Interviewer: The target is N-acetylneuraminate lyase from Clupeocephala: MCPESEMITGLIAATFTPLTPQGELNLAVIGQYVDYLLEKQRVRSVFVNGTTGEGCSLTLQERKQLAEEWCRQGKGKLDQVIIHVGCLSLQDSQELARHAASVGADAIAVISPSFFKPKNAEALQMF

The starting nanobody is: DVQLVESGGGLVQPGGSLRLSCAASESIVGEYAMAWYRQGPGEQRELVAVIFPSGSIDYADSVKGRFTISRDNAKNMVYLLMSNLRPEDTAVYYCNRFNRDPWGQGTQVTVSS

Predicted complex (target, then binder):
Amino acid sequence: MCPESEMITGLIAATFTPLTPQGELNLAVIGQYVDYLLEKQRVRSVFVNGTTGEGCSLTLQERKQLAEEWCRQGKGKLDQVIIHVGCLSLQDSQELARHAASVGADAIAVISPSFFKPKNAEALQMF
Amino acid sequence: DVQLVESGGGLVQPGGSLRLSCAASESIVGEYAMAWYRQGPGEQRELVAVIFPSGSIDYADSVKGRFTISRDNAKNMVYLLMSNLRPEDTAVYYCNRFNRDPWGQGTQVTVSS
């Protein structure tokens, strides 16, 4: 019996990607970020590497580093760590999905990057 | 179907040491985060230690400085070296991929004088 339908309940915070002043990933603060979400926002689930975290602007290695650190810091504290694995490249998305599984993510998400916003009907027809 | 078999448990006096071993049926030890958990009498299973594919390691506060997780990717083995054991370390110890099912039988560790 596979519990694939395990439901995510409650609020989910889309995380920002912490950076150092030099523009590098700041993994060291993620533990404090988890505590902030739990204590100040009363949020127990996170969505990592989505639009808010600028996931499509990160390298595959950077996305993997963030996913691992969120899984490490969130275990025992958060209810769900959801890793966005969507990429333009299917092979890259599959690699990120395998990695998310390998580091114990609670779920993965693939959010289609393809929406022409309905601000311009002619743009919708380009595809 | 990955099988994980724990061994090395036993009866030990307080202050003693044990090394637990975990054999995986497939080559997963270097590819997945691997963890040791324990469950004491009437308690919920708790994370004790985890080693990630990157080599990053995390421990429960209650065991920091006393326990060491390690792995041998070539032998597909995970280890937990337990030192300075205390009666509160008495539990069934389980090895698994971090945050994954299913669970093995575990290995009993009993710390008693």

Designer: All structures and binding changes here are computed predictions, not laboratory measurements.

Interviewer: Numbering sequentially along each chain, how does the binder fare with Y32→W/A33→K in CDR1?

Designer: It underperforms the start badly in silico. Originally, Y32 rests against target S102, while A33 shares a backbone hydrogen bond with S102 and touches target V103. The variant has no reliable placement. Lysine may crowd that close approach, but either swap could be responsible. The start remains our reference, the best design so far.

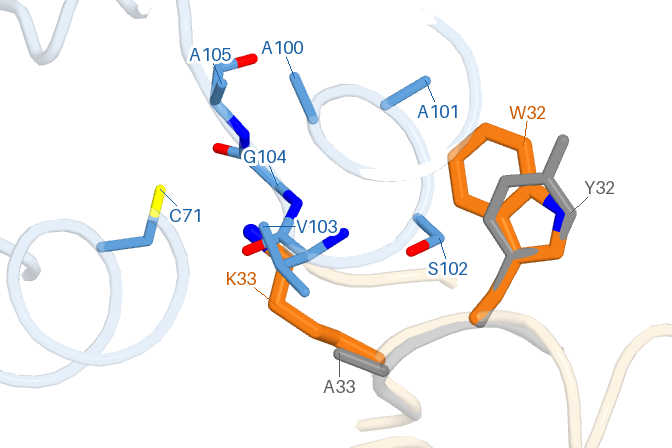
Y32→W/A33→K overlaid on the reference pose near target S102 and V103, with old side chains gray, new ones orange and target residues blue. Throughout, dashed lines are the polar contacts of just the one model drawn; the text follows the consensus of the predictions, so the two can differ.

Interviewer: What about Y32→S/F52→R?

Designer: That is predicted to be very harmful, leaving the binding mode uncertain. F52, in CDR2, lies against target E68, R72 and V103. Both swaps remove an aromatic surface, and the new arginine might also repel R72.

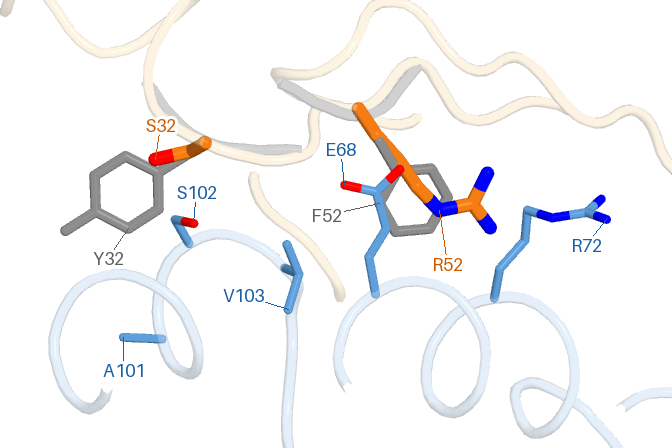
Y32→S/F52→R overlaid on the reference pose near target E68, R72, S102 and V103.

Interviewer: And F52→W/D58→V?

Designer: It underperforms heavily in silico, with no dependable structure. Tryptophan enlarges the ring, while valine removes the CDR2 carboxylate that forms a salt bridge with target R72. This round cannot separate their effects.

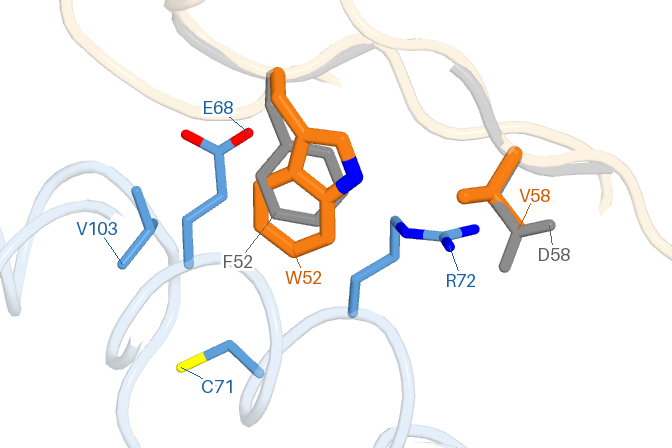
F52→W/D58→V overlaid on the reference pose near target E68, C71, R72 and V103.

Interviewer: How does D58→Y/F98→L do?

Designer: The pair is predicted to be very harmful, and its placement is unclear. Tyrosine cannot supply the charge facing target R72, and leucine replaces the CDR3 ring lying against target K75. Either loss could matter.

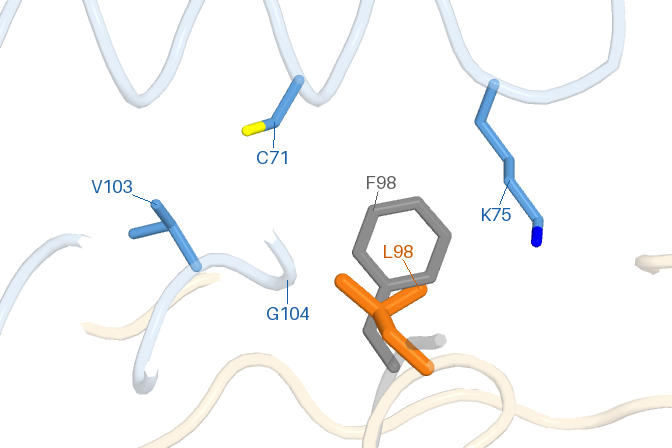
F98→L overlaid on the reference pose near target K75 and G104.

Interviewer: What does F98→Y do alone?

Designer: It underperforms in silico. The ring still meets target K75 and, now bearing a hydroxyl, also reaches target G104. These contacts don't explain the decline.

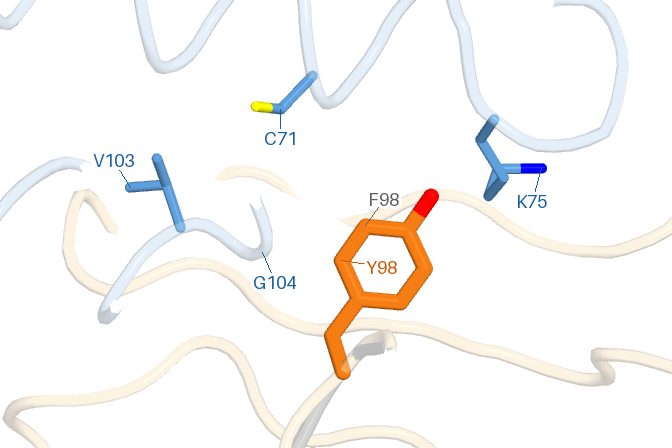
F98→Y near target K75 and G104, with the old binder overlaid on the new pose.

Interviewer: And I57→T/F98→R?

Designer: This round underperforms by a wide margin in silico, yielding no trustworthy complex. I57, in CDR2, only grazes target R72. Arginine at 98 would put a positive charge beside target K75, a plausible but unisolated cause.

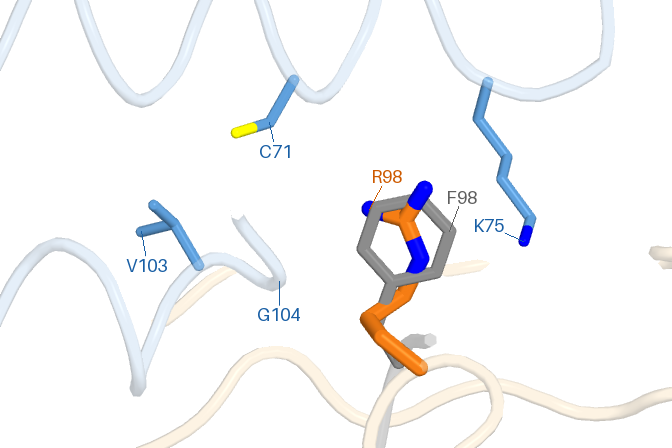
F98→R overlaid on the reference pose near target K75 and G104.

Interviewer: What happens with S54→V?

Designer: It is predicted to be very harmful. This CDR2 serine hydrogen-bonds to target E68, which valine's branched, nonpolar side chain cannot do. The variant cannot be placed reliably, suggesting that a small polar residue matters here.

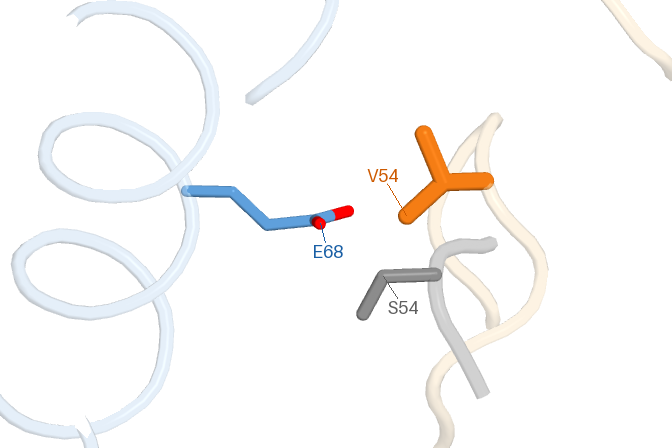
S54→V beside target E68.

Interviewer: How about I57→T/F98→N?

Designer: In silico it underperforms severely, without a settled binding mode. Asparagine lacks the broad ring that covers target K75. That may be the cost, though the accompanying swap at 57 could contribute.

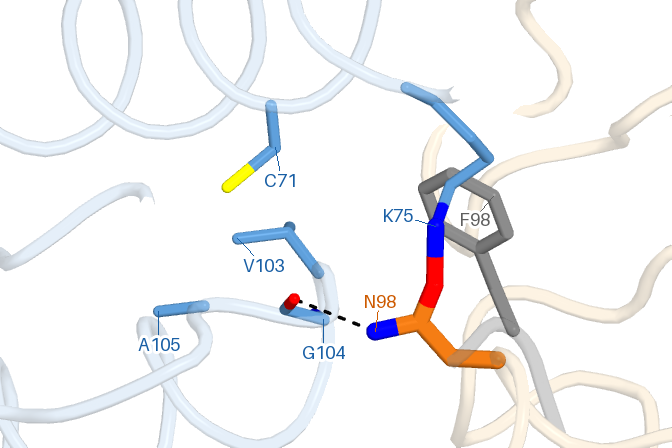
F98→N near target C71, K75 and G104.

Interviewer: And F52→W by itself?

Designer: It far outperforms the start in silico and becomes the reference. Tryptophan keeps the contacts with target E68, R72 and V103 and adds C71. Nearby, binder S54 gains a backbone hydrogen bond to E68, and binder S56 settles against R72. The larger ring probably fills the space between the target's helices better. This also points to D58→V as the trouble in the earlier pairing.

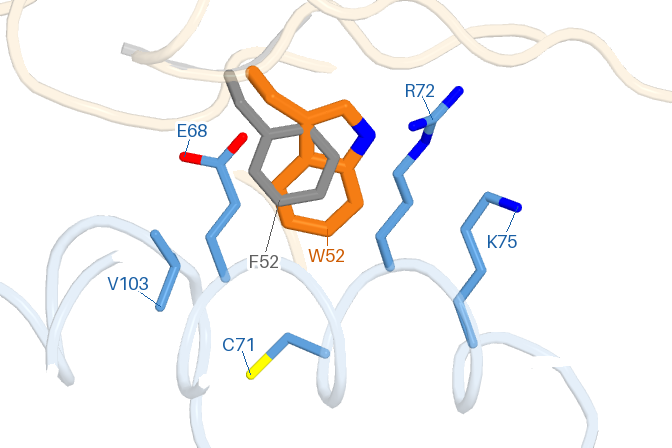
F52→W among target E68, C71, R72, K75 and V103.

Interviewer: With W52 carried forward, what does D58→S do?

Designer: That swap is predicted to be very harmful, and no convincing complex emerges. In the reference, D58 forms salt bridges with target R72 and K75. Serine is polar but neutral, so, taken with the valine and tyrosine variants, this suggests the negative charge matters.

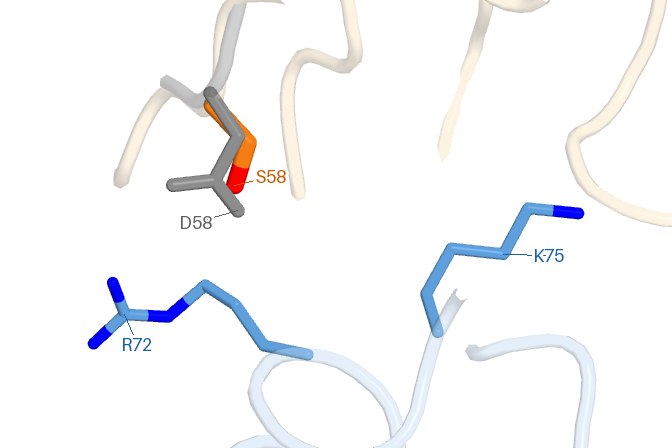
D58→S beside target R72 and K75.

Interviewer: What about Y32→W alone?

Designer: It underperforms the reference in silico. Either ring touches target A101 and S102, and binder E31 gains a backbone hydrogen bond to S102. However, D58 loses its salt bridge and packing with target K75, and binder N99 loses its hydrogen bond to target G104. Those distant losses may outweigh the gain.

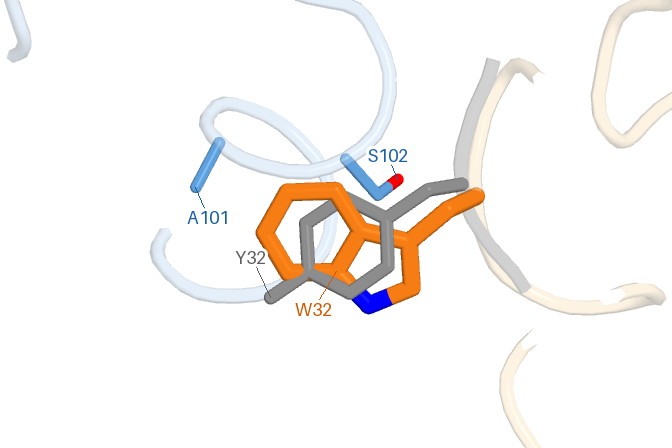
Y32→W beside target A101 and S102.

Interviewer: And P53→S?

Designer: It is predicted to be very harmful, leaving the placement unresolved. Proline sits against target V103 and restricts the CDR2 backbone. Serine may both weaken that nonpolar contact and loosen the loop carrying W52 and S54.

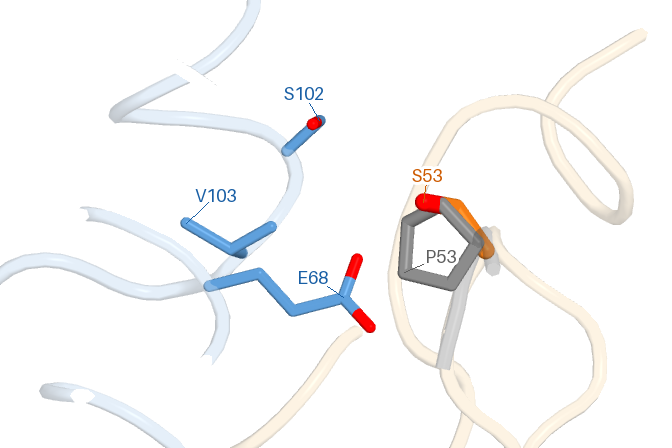
P53→S overlaid on the reference pose near target E68, S102 and V103.

Interviewer: How does S56→R/N99→H fare?

Designer: The pair underperforms in silico. Arginine keeps serine's contact with target R72 and adds a salt bridge to target E69, but brings like charge close to R72. In CDR3, histidine still touches target G104 and hydrogen-bonds to target D106, yet loses asparagine's bond to the G104 backbone. Either drawback might offset the new bridge.

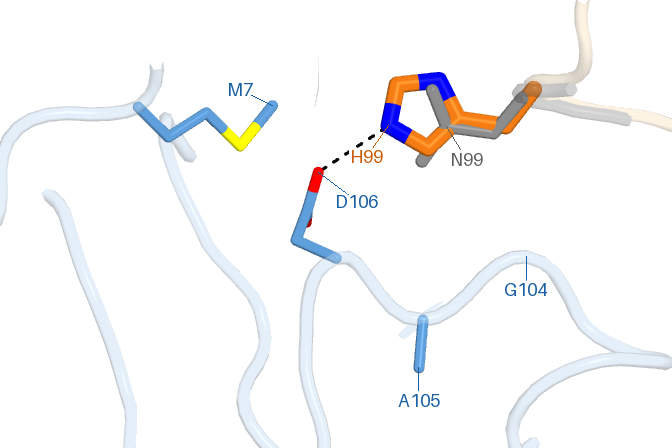
N99→H near target G104, A105 and D106.

Interviewer: What about R100→K?

Designer: It is predicted to be harmful. This CDR3 arginine only brushes target A101 in the reference, and lysine makes no consistent contact. Shorter reach may matter, but so faint a contact explains little.

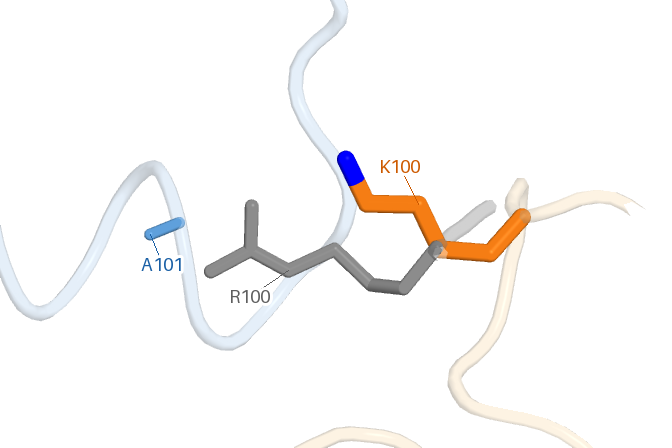
R100→K near target A101.

Interviewer: And Y32→K/F98→I?

Designer: That round underperforms sharply in silico and gives no credible placement. It removes the rings lying against target A101 and S102 on one side and K75 on the other. Flexible lysine and branched isoleucine may be poor substitutes for flat surfaces.

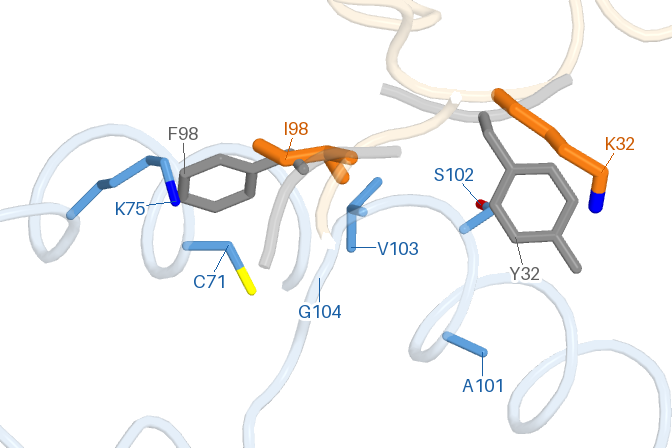
Y32→K/F98→I near target K75, A101 and S102.

Interviewer: What comes of Y32→W/F98→Y?

Designer: Together they are predicted to be helpful, and both join W52 in the reference. W32 retains the contacts with target A101 and S102, while Y98 keeps target K75 and adds G104. Elsewhere, W52 now reaches K75, and R100 hydrogen-bonds to the backbone of target A105.

Each swap underperforms alone, although the lone F98→Y round lacks W52. The rings may seat the binder better in combination, but neither swap can take the credit by itself.

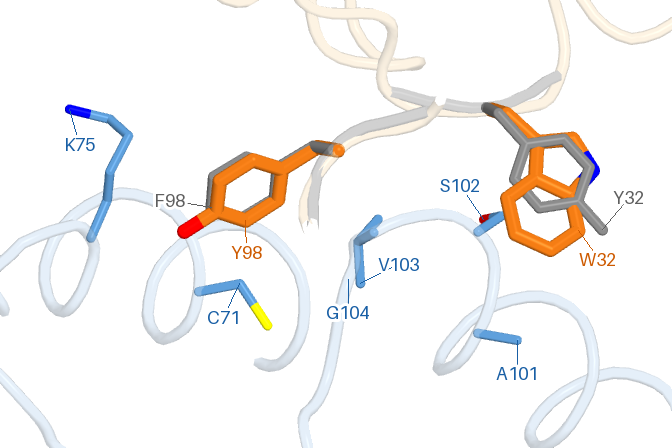
Y32→W/F98→Y near target K75, A101, S102 and G104.

Interviewer: And A33→L/Y98→E?

Designer: It underperforms the new reference greatly in silico. Leucine keeps the backbone bond to target S102 and adds contact with target V103. Glutamate still touches target G104 but loses K75, despite their opposite charges. The binder shifts: its V50 and D58 no longer rest against K75, and N99 loses its bond to the G104 backbone. Extra bulk at 33, the missing ring at 98, or both could drive that movement.

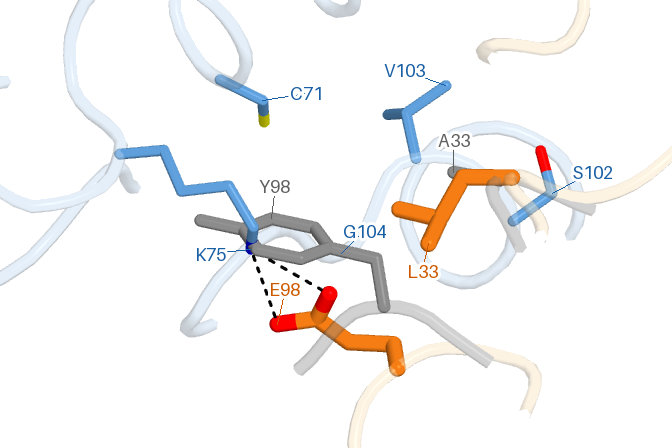
A33→L/Y98→E near target K75, S102, V103 and G104.

Interviewer: Which design comes out best overall?

Designer: The one carrying Y32→W/F52→W/F98→Y, which far outperforms the start in silico: DVQLVESGGGLVQPGGSLRLSCAASESIVGEWAMAWYRQGPGEQRELVAVIWPSGSIDYADSVKGRFTISRDNAKNMVYLLMSNLRPEDTAVYYCNRYNRDPWGQGTQVTVSS

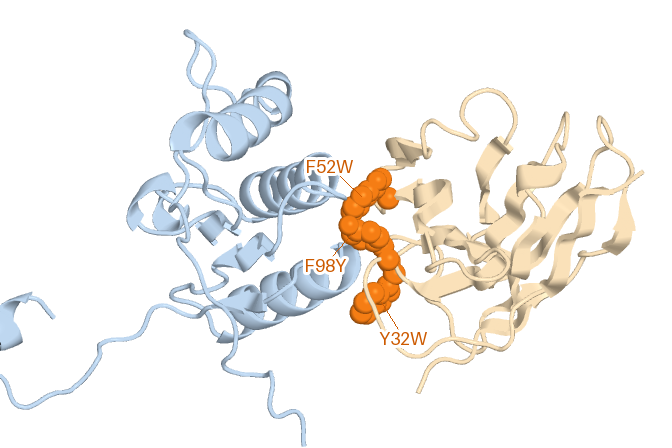
The final complex, with the target pale blue, the binder pale orange and the side chains of Y32→W/F52→W/F98→Y as orange spheres.

Interviewer: So what does this target want from a binder?

Designer: The predictions favor aromatic packing surrounded by well-matched polar contacts. In CDR2, that means tryptophan at 52, spanning target E68, C71, R72, K75 and V103. Around it, they favor proline at 53, a small hydrogen-bonding serine at 54 for E68, and negatively charged aspartate at 58 facing R72 and K75.

In CDR1 and CDR3, they favor W32 and Y98 together, against target A101 and S102 and target K75 and G104 respectively. Binder N99 and R100 supply hydrogen bonds to the target loop from G104 to D106. Alanine looks safest at 33, where the backbones meet, though larger residues there appear only in paired swaps.

The predictions argue against neutralizing 58, making 54 nonpolar or giving up the proline. Less directly, they also argue against removing the rings or adding positive charge beside target R72 and K75. Combinations deserve their own evaluation, since a swap predicted to be harmful alone can belong to a helpful pair.